# Reading the interface of a minibinder for adenylate kinase

The target is adenylate kinase, the enzyme that interconverts ATP and AMP with ADP.

Target sequence: MNIVFLGPPSVGKGTYTSRIKEKYRILHISTGDIFRENIKNNTNLGQEAKKYMDQGKLVPDEVTINMVKDRLSKDDVKKGYILDGFPRTTPQAEALSEFSKIDVVINFTADESVIIQRVGGRIICKKCSAIFNINNIPPKVENVCDKCGGELYQRDDDKPEAVKKRLKIYEEQTAPLIKYYKEKGLLKTIDANTEDIDSIVQKVIKILDPIQEKSAL

The site spans helices, strands and loops. It includes nonpolar target residues such as F35, M53, V59 and I169, basic ones such as R36, R122 and R166, and acidic ones such as D84 and D157. The binder is a 68-residue minibinder that meets it with two helices.

Starting binder: NQEEAEKLYKEFELKAYMFYYGLLDEIDEMAEGGDHEDQQEYREFREELLGDFEKQKKVFLEKLKALQ

The predicted pose of the binder on its target:
Amino acid sequence: MNIVFLGPPSVGKGTYTSRIKEKYRILHISTGDIFRENIKNNTNLGQEAKKYMDQGKLVPDEVTINMVKDRLSKDDVKKGYILDGFPRTTPQAEALSEFSKIDVVINFTADESVIIQRVGGRIICKKCSAIFNINNIPPKVENVCDKCGGELYQRDDDKPEAVKKRLKIYEEQTAPLIKYYKEKGLLKTIDANTEDIDSIVQKVIKILDPIQEKSAL
Amino acid sequence: NQEEAEKLYKEFELKAYMFYYGLLDEIDEMAEGGDHEDQQEYREFREELLGDFEKQKKVFLEKLKALQ
């Protein structure tokens, strides 16, 4: 069972993925990890990506597509996977359809104010990089890192102005991708505004169980 | 001219923001669920991506000025 997760930053995809991959015994495959591992391990594709980045040039879609294609060619994905962070564009979705059969695309949605609150709660230690969230995993003492006693700060990218800009771009670029998958009959949309994680996970399971039962037959 | 500059800036926003912030947001979600050592590795990669993104912005802004 091959699944794509779509959603804005901090909608909670990571939390839902953790629960769903354990239940169905499938892999979580993220574009972030694919890039990090290829660069860290100095693969041919990682070297190609670094070459563009070092020259101040955009990494071509072709490089990203080839990294995902290579990752999905491995034996460990044969039992199924959740793909996160790819595709992000209609051309990438078309490329994905040439080397993988996607069974369902789950689109998580949330209001701008909810996303701003979730991202804006993230605070980070300047010294040891420990991550806290005011709403979920707060520090024991305000502005003091539990691990090393260092000062905590909010990154500029997590401030409302930066988050709003990213959300606007995300929504503008994702609209054609949502239309593409809806027209293929693959799209399911889940409202993720609630903090009740179990409720959202159960909505995902209700979508996936019929698909899993058909694949078993 | 001003119209051409706006079109080029919008194209830059589309491609660069989607690429870099897509990766950065995924890294942040993975780092929040990881061990302290994993958080440091994710942060180092995050800083590398941000540095490359800022380099891209500078190169693009120089091209934009050349059109004016």

All structures and outcomes here come from computational prediction, not measurement. Substitutions always refer to the binder, and each mutant is compared with the baseline, the best design so far.

## M30L + R43L

Does M30L + R43L improve predicted binding?

Result: Yes, and it becomes the baseline. On helix 1, L30 keeps methionine's packing against target S30 and D33 but leaves G32. On helix 2, L43 gives up arginine's hydrogen bond to target S129 while adding contact with I131. Leucine plausibly suits that nonpolar neighbor, though either substitution could explain the gain.

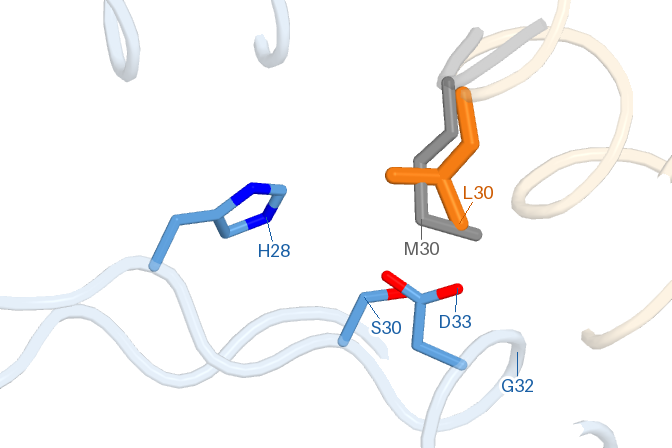
M30L, with the old side chain gray, the new one orange, and target H28, S30, G32 and D33 blue. Throughout, dashed lines are the polar contacts of just the one model drawn; only those that persist from model to model count as bonds in the text.

## I27V + E29D + H36S

Might this mutant be expected to bind more poorly?

Result: Yes, poorer binding is expected, so the baseline stays. All three side chains shrink. Binder V27 hardly reaches target G32, S36 loses histidine's packing on target C128 and A130, and D29 remains near the like-charged target D84. Packing seems to be lost without relieving the repulsion.

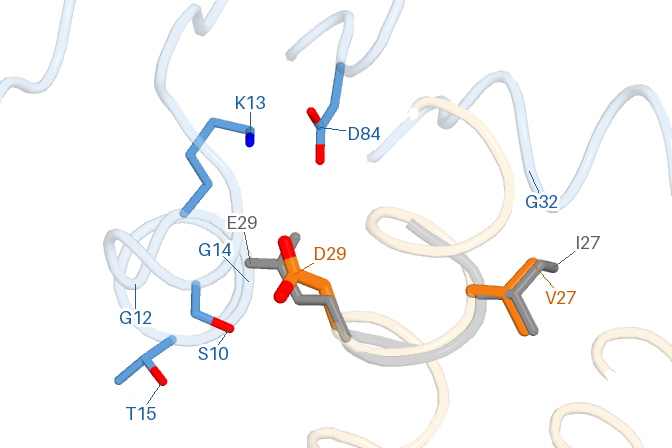
E29D and I27V near target K13, G32 and D84.

## F45Y + D52S

Is F45Y + D52S on helix 2 a good or bad idea?

Result: Neither; predicted binding holds steady, and the baseline stands. Tyrosine gains a hydrogen bond to the backbone of target R36 but loses packing on F35 and I39. Serine sheds both a salt bridge to target K50 and repulsion from D54. These trades may cancel.

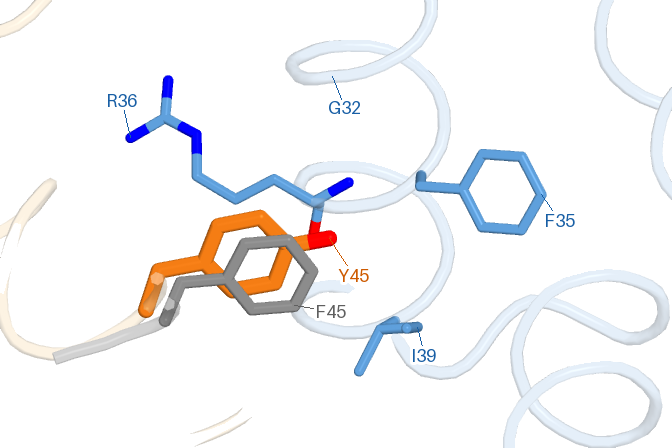
F45Y beside target F35, R36 and I39.

## Y17E + Q40K

Is Y17E + Q40K an upgrade over the baseline?

Result: Yes, a predicted upgrade, and both substitutions carry forward. Binder Y17 on helix 1 lay against target K165 and I169; glutamate keeps the I169 contact and forms a salt bridge with K165. Binder K40 loses glutamine's hydrogen bond to the target C128 backbone and only brushes S129. The new charge pair may help, but it is not tested alone.

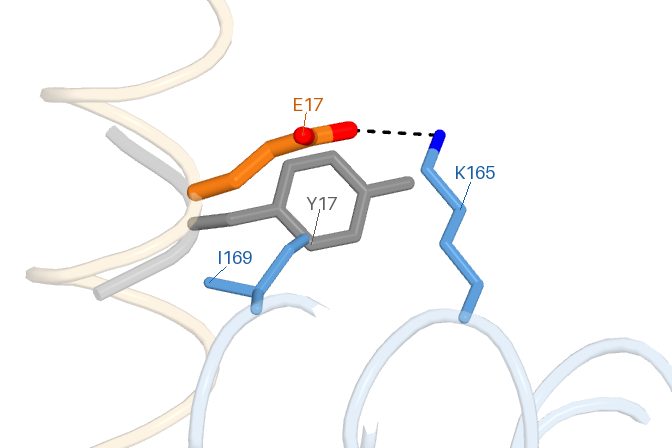
Y17E beside target K165 and I169.

## Y21W + H36W + Q39K

Does this trio improve modelled binding?

Result: No, it makes it worse and is set aside. Binder H36 and Q39, on helix 2, were hydrogen-bonded to the backbone of target C128 and I131, respectively. Neither replacement finds a lasting contact, which may explain the drop. Binder W21 stays on target R166 and trades I169 for D157.

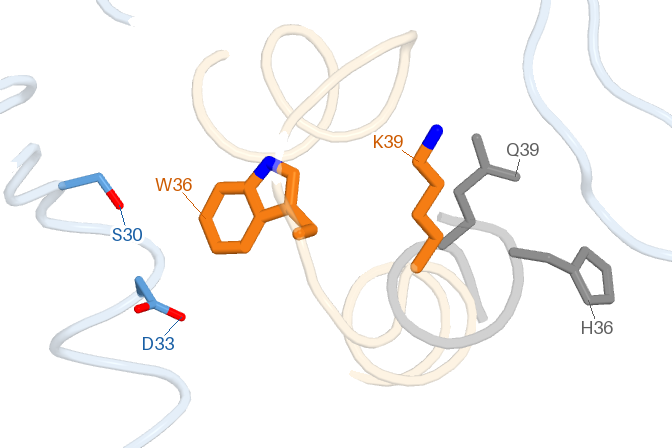
H36W and Q39K with target S30 and D33, the old binder overlaid on the new pose.

## K10R + D52R

Should we expect K10R + D52R to bind more poorly?

Result: No; binding should be similar, and the baseline remains. Binder position 10 has no lasting target contact either way. Position 52 sits between target K50 and D54, so reversing its charge exchanges which neighbor attracts and which repels. Packing on target M53 persists.

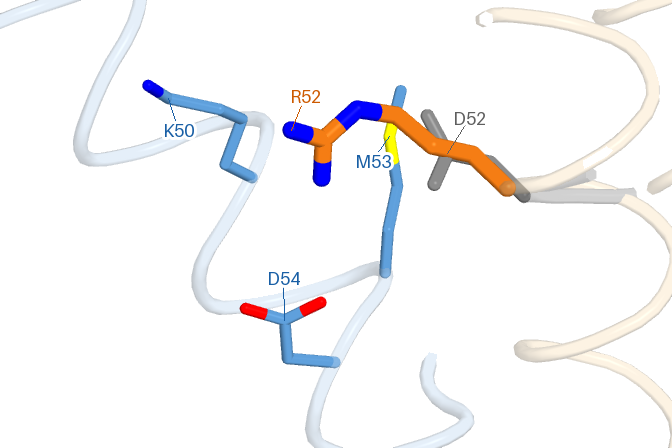
D52R among target K50, M53 and D54.

## E13Q + D28Y + E29D

Are these helix 1 substitutions a good or bad idea?

Result: Neither, really. Computed binding holds steady, so none is kept. Binder Y28 trades salt bridges to target R122 and R155 for broader packing, including I124 and I131, and a hydrogen bond to D158. Binder D29 leaves target K13 and G14 and pairs with R122, perhaps compensating. Position 13 loses only a faint touch on target K165.

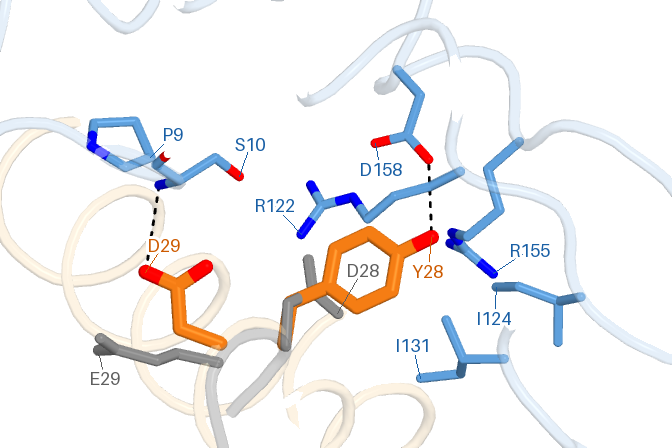
D28Y and E29D near target S10, R122, I131, R155 and D158.

## E26T + Q39R + Q56S

Is this combination an upgrade?

Result: Yes, the prediction improves, making it the baseline. On helix 1, T26 surrenders glutamate's salt bridge to target R88, but keeps a hydrogen bond to the G32 backbone, adds one to S30 and rests against D84. A small, neutral polar group may suit that acidic neighbor.

Binder R39 trades a backbone hydrogen bond to target I131 for packing on S129 and I131, despite nearby K147. Binder S56 largely withdraws from target G56 and L58, while binder F12 gains contact with G56 and K57. No single substitution can take the credit.

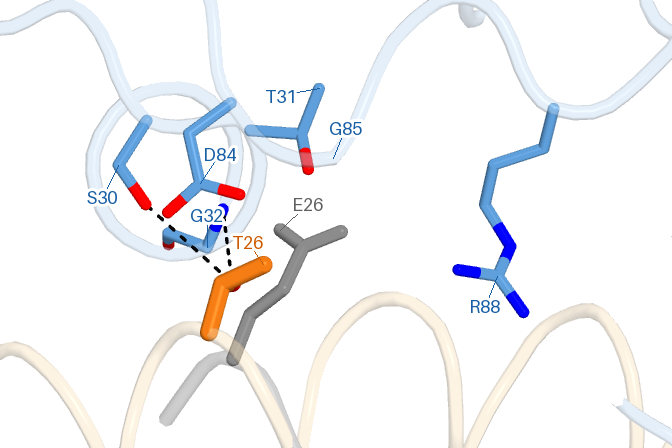
E26T among target S30, G32, D84 and R88.

## E41D + Y42F

Does E41D + Y42F improve predicted binding?

Result: No, it is roughly neutral and is not adopted. On helix 2, the shorter D41 keeps the salt bridge to target R36 but loses the one to K40. Binder F42 lies against target R36 as tyrosine did, suggesting the hydroxyl is dispensable.

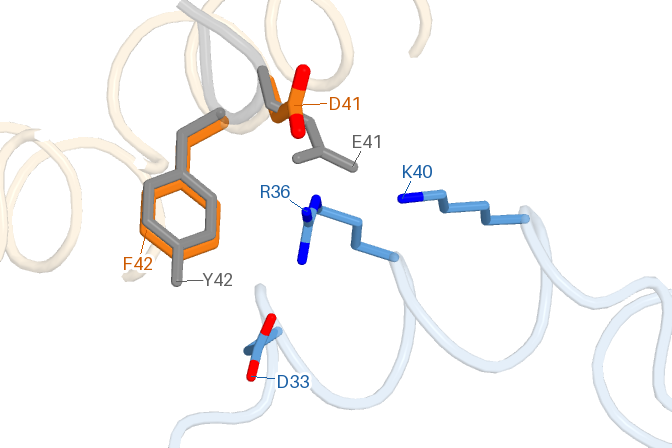
E41D and Y42F beside target D33, R36 and K40.

## M18A + D52R

Might M18A + D52R be expected to weaken binding?

Result: No; similar binding is expected, and the baseline holds. On helix 1, alanine gives up most of methionine's packing on target I169 and Q173. Binder R52 again pairs with target D54 instead of K50. The contacts do not explain why the lost packing costs so little.

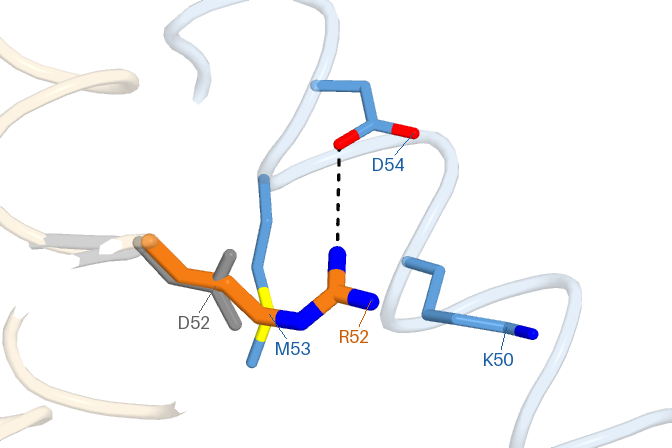
D52R beside target K50, M53 and D54.

## M18A + K55L

Good idea or bad idea: M18A + K55L?

Result: Neither; modelled binding is level, and the baseline stays. Binder A18 again just grazes target I169 and Q173. On helix 2, L55 exchanges a salt bridge to target D54 for packing on G56. Two neutral outcomes with M18A suggest that methionine is not essential.

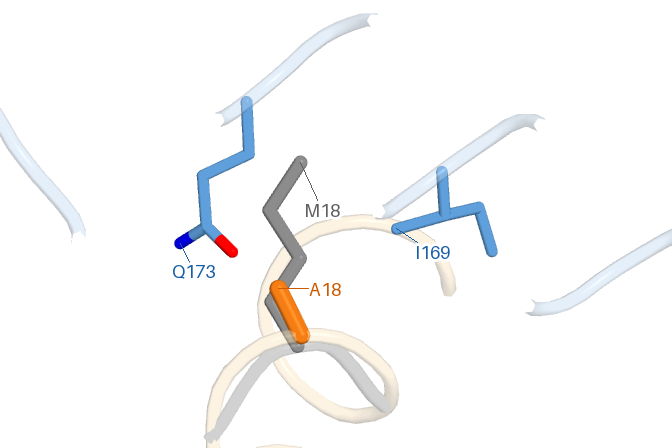
M18A facing target I169 and Q173.

## E17D + K40I

Is E17D + K40I an upgrade?

Result: No, it is a predicted sideways move and is not kept. The shorter binder D17 retains contact with target I169 but loses the K165 salt bridge. Binder I40, like lysine, only skims target S129. That salt bridge may therefore matter less than it first appeared to.

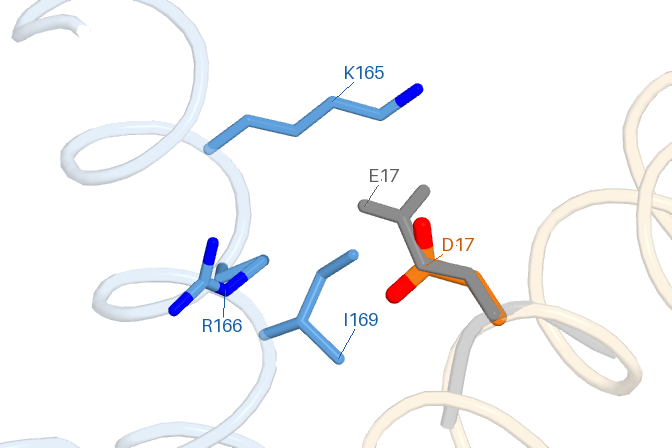
E17D near target K165, R166 and I169.

## L30F + R46A + K55D

Does this mutant improve predicted binding?

Result: No, it is far worse and is discarded. The complex cannot be modelled with confidence, so explanations rest on the old contacts. Phenylalanine may crowd target S30 and D33, where leucine fitted. Alanine cannot replace binder R46's salt bridge to target D157, and binder D55 would put a negative charge beside target D54, formerly lysine's partner.

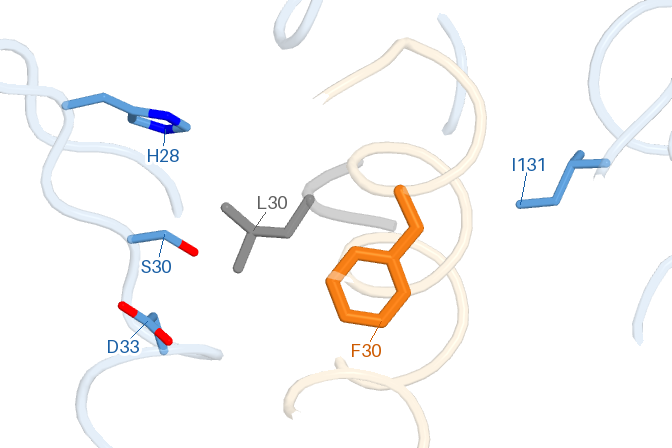
L30F near target H28, S30, D33 and I131, the mutant overlaid on the earlier design's pose.

## E17Y + R39Q + L43R

Would restoring these starting residues be expected to weaken binding?

Result: No; binding should be similar, and the baseline is unchanged. Binder Y17 replaces the salt bridge with packing along target K165, R166 and I169. Binder Q39 loosens its hold on target S129 and I131, while R43 regains its hydrogen bond to S129. The earlier gains may owe more to the accompanying substitutions, although effects could cancel here.

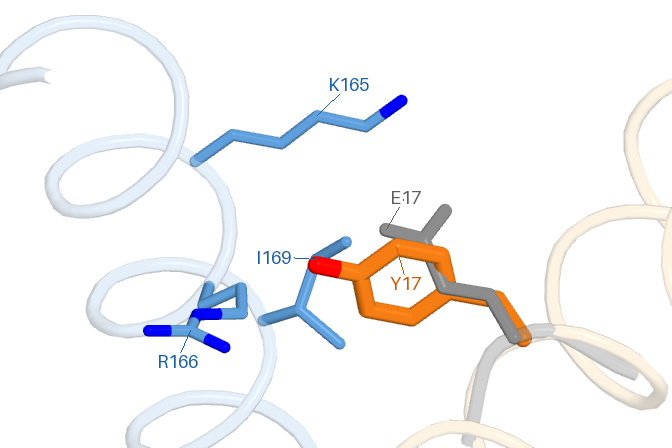
E17Y beside target K165, R166 and I169.

## H36F + K40N + L43H

Is this helix 2 trio a good or bad idea?

Result: Bad idea; predicted binding drops, so it is left behind. Binder F36 moves from a light touch on target K147 to packing on R36, N40 loses a faint contact with target S129, and H43 settles against S129. Binder R39 and D28 also lose packing on target I131 and R122, respectively. The contacts offer no clear culprit.

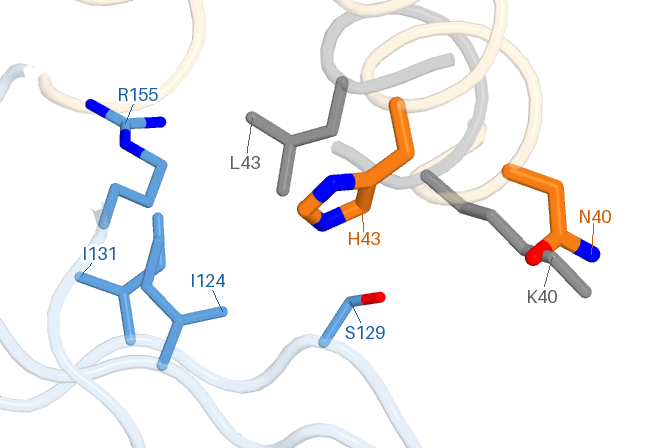
L43H and K40N near target I124, S129, I131 and R155.

## F19D + S56D

Is F19D + S56D an upgrade?

Result: No, it is a large predicted downgrade and is rejected. On helix 1, F19 nestled among target F35, M53 and V59. Aspartate loses F35 and M53, touching L58 and V59 and hydrogen-bonding to the V59 backbone. Binder D56 makes little contact, and binder F12 loses its packing on target G56, K57 and L58. Placing a charge in a nonpolar patch is the likeliest cost, though F19D is not isolated.

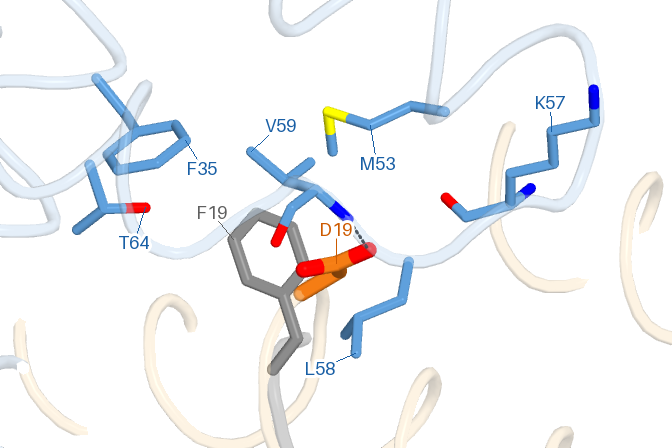
F19D among target F35, M53, L58 and V59.

## What this target wants

The best design is M30L + R43L + Y17E + Q40K + E26T + Q39R + Q56S. It has a confidently modelled interface and is predicted to bind far better than the start.

Final binder: NQEEAEKLYKEFELKAEMFYYGLLDTIDELAEGGDHEDRKEYLEFREELLGDFEKSKKVFLEKLKALQ

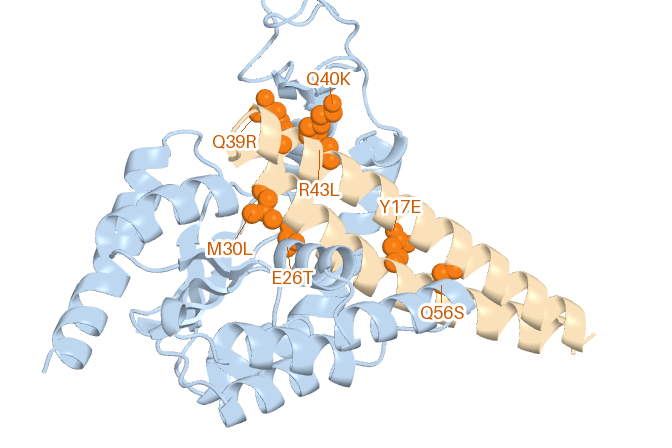
The final complex, with the target pale blue, the binder pale orange, and side chains that differ from the start as orange spheres.

The predictions favor nonpolar packing around target F35, M53 and V59, supplied by binder F19 with help from L23 and F45. Near target S30 and G32, they favor a small polar residue at binder position 26 and aliphatic ones at 27 and 30. The modelled interface also pairs binder D25 with target R166, D28 and E32 with R122, E41 with R36, and R46 with D157, though these pairs are not tested singly.

Binder positions 17, 18, 42 and 52 appear tolerant of the alternatives tried. The predictions argue against a charge at 19, against combining a bulky ring at 30 with alanine at 46 and an acid at 55, and against replacing H36. Each warning comes from substitutions made together, so individual blame remains an inference.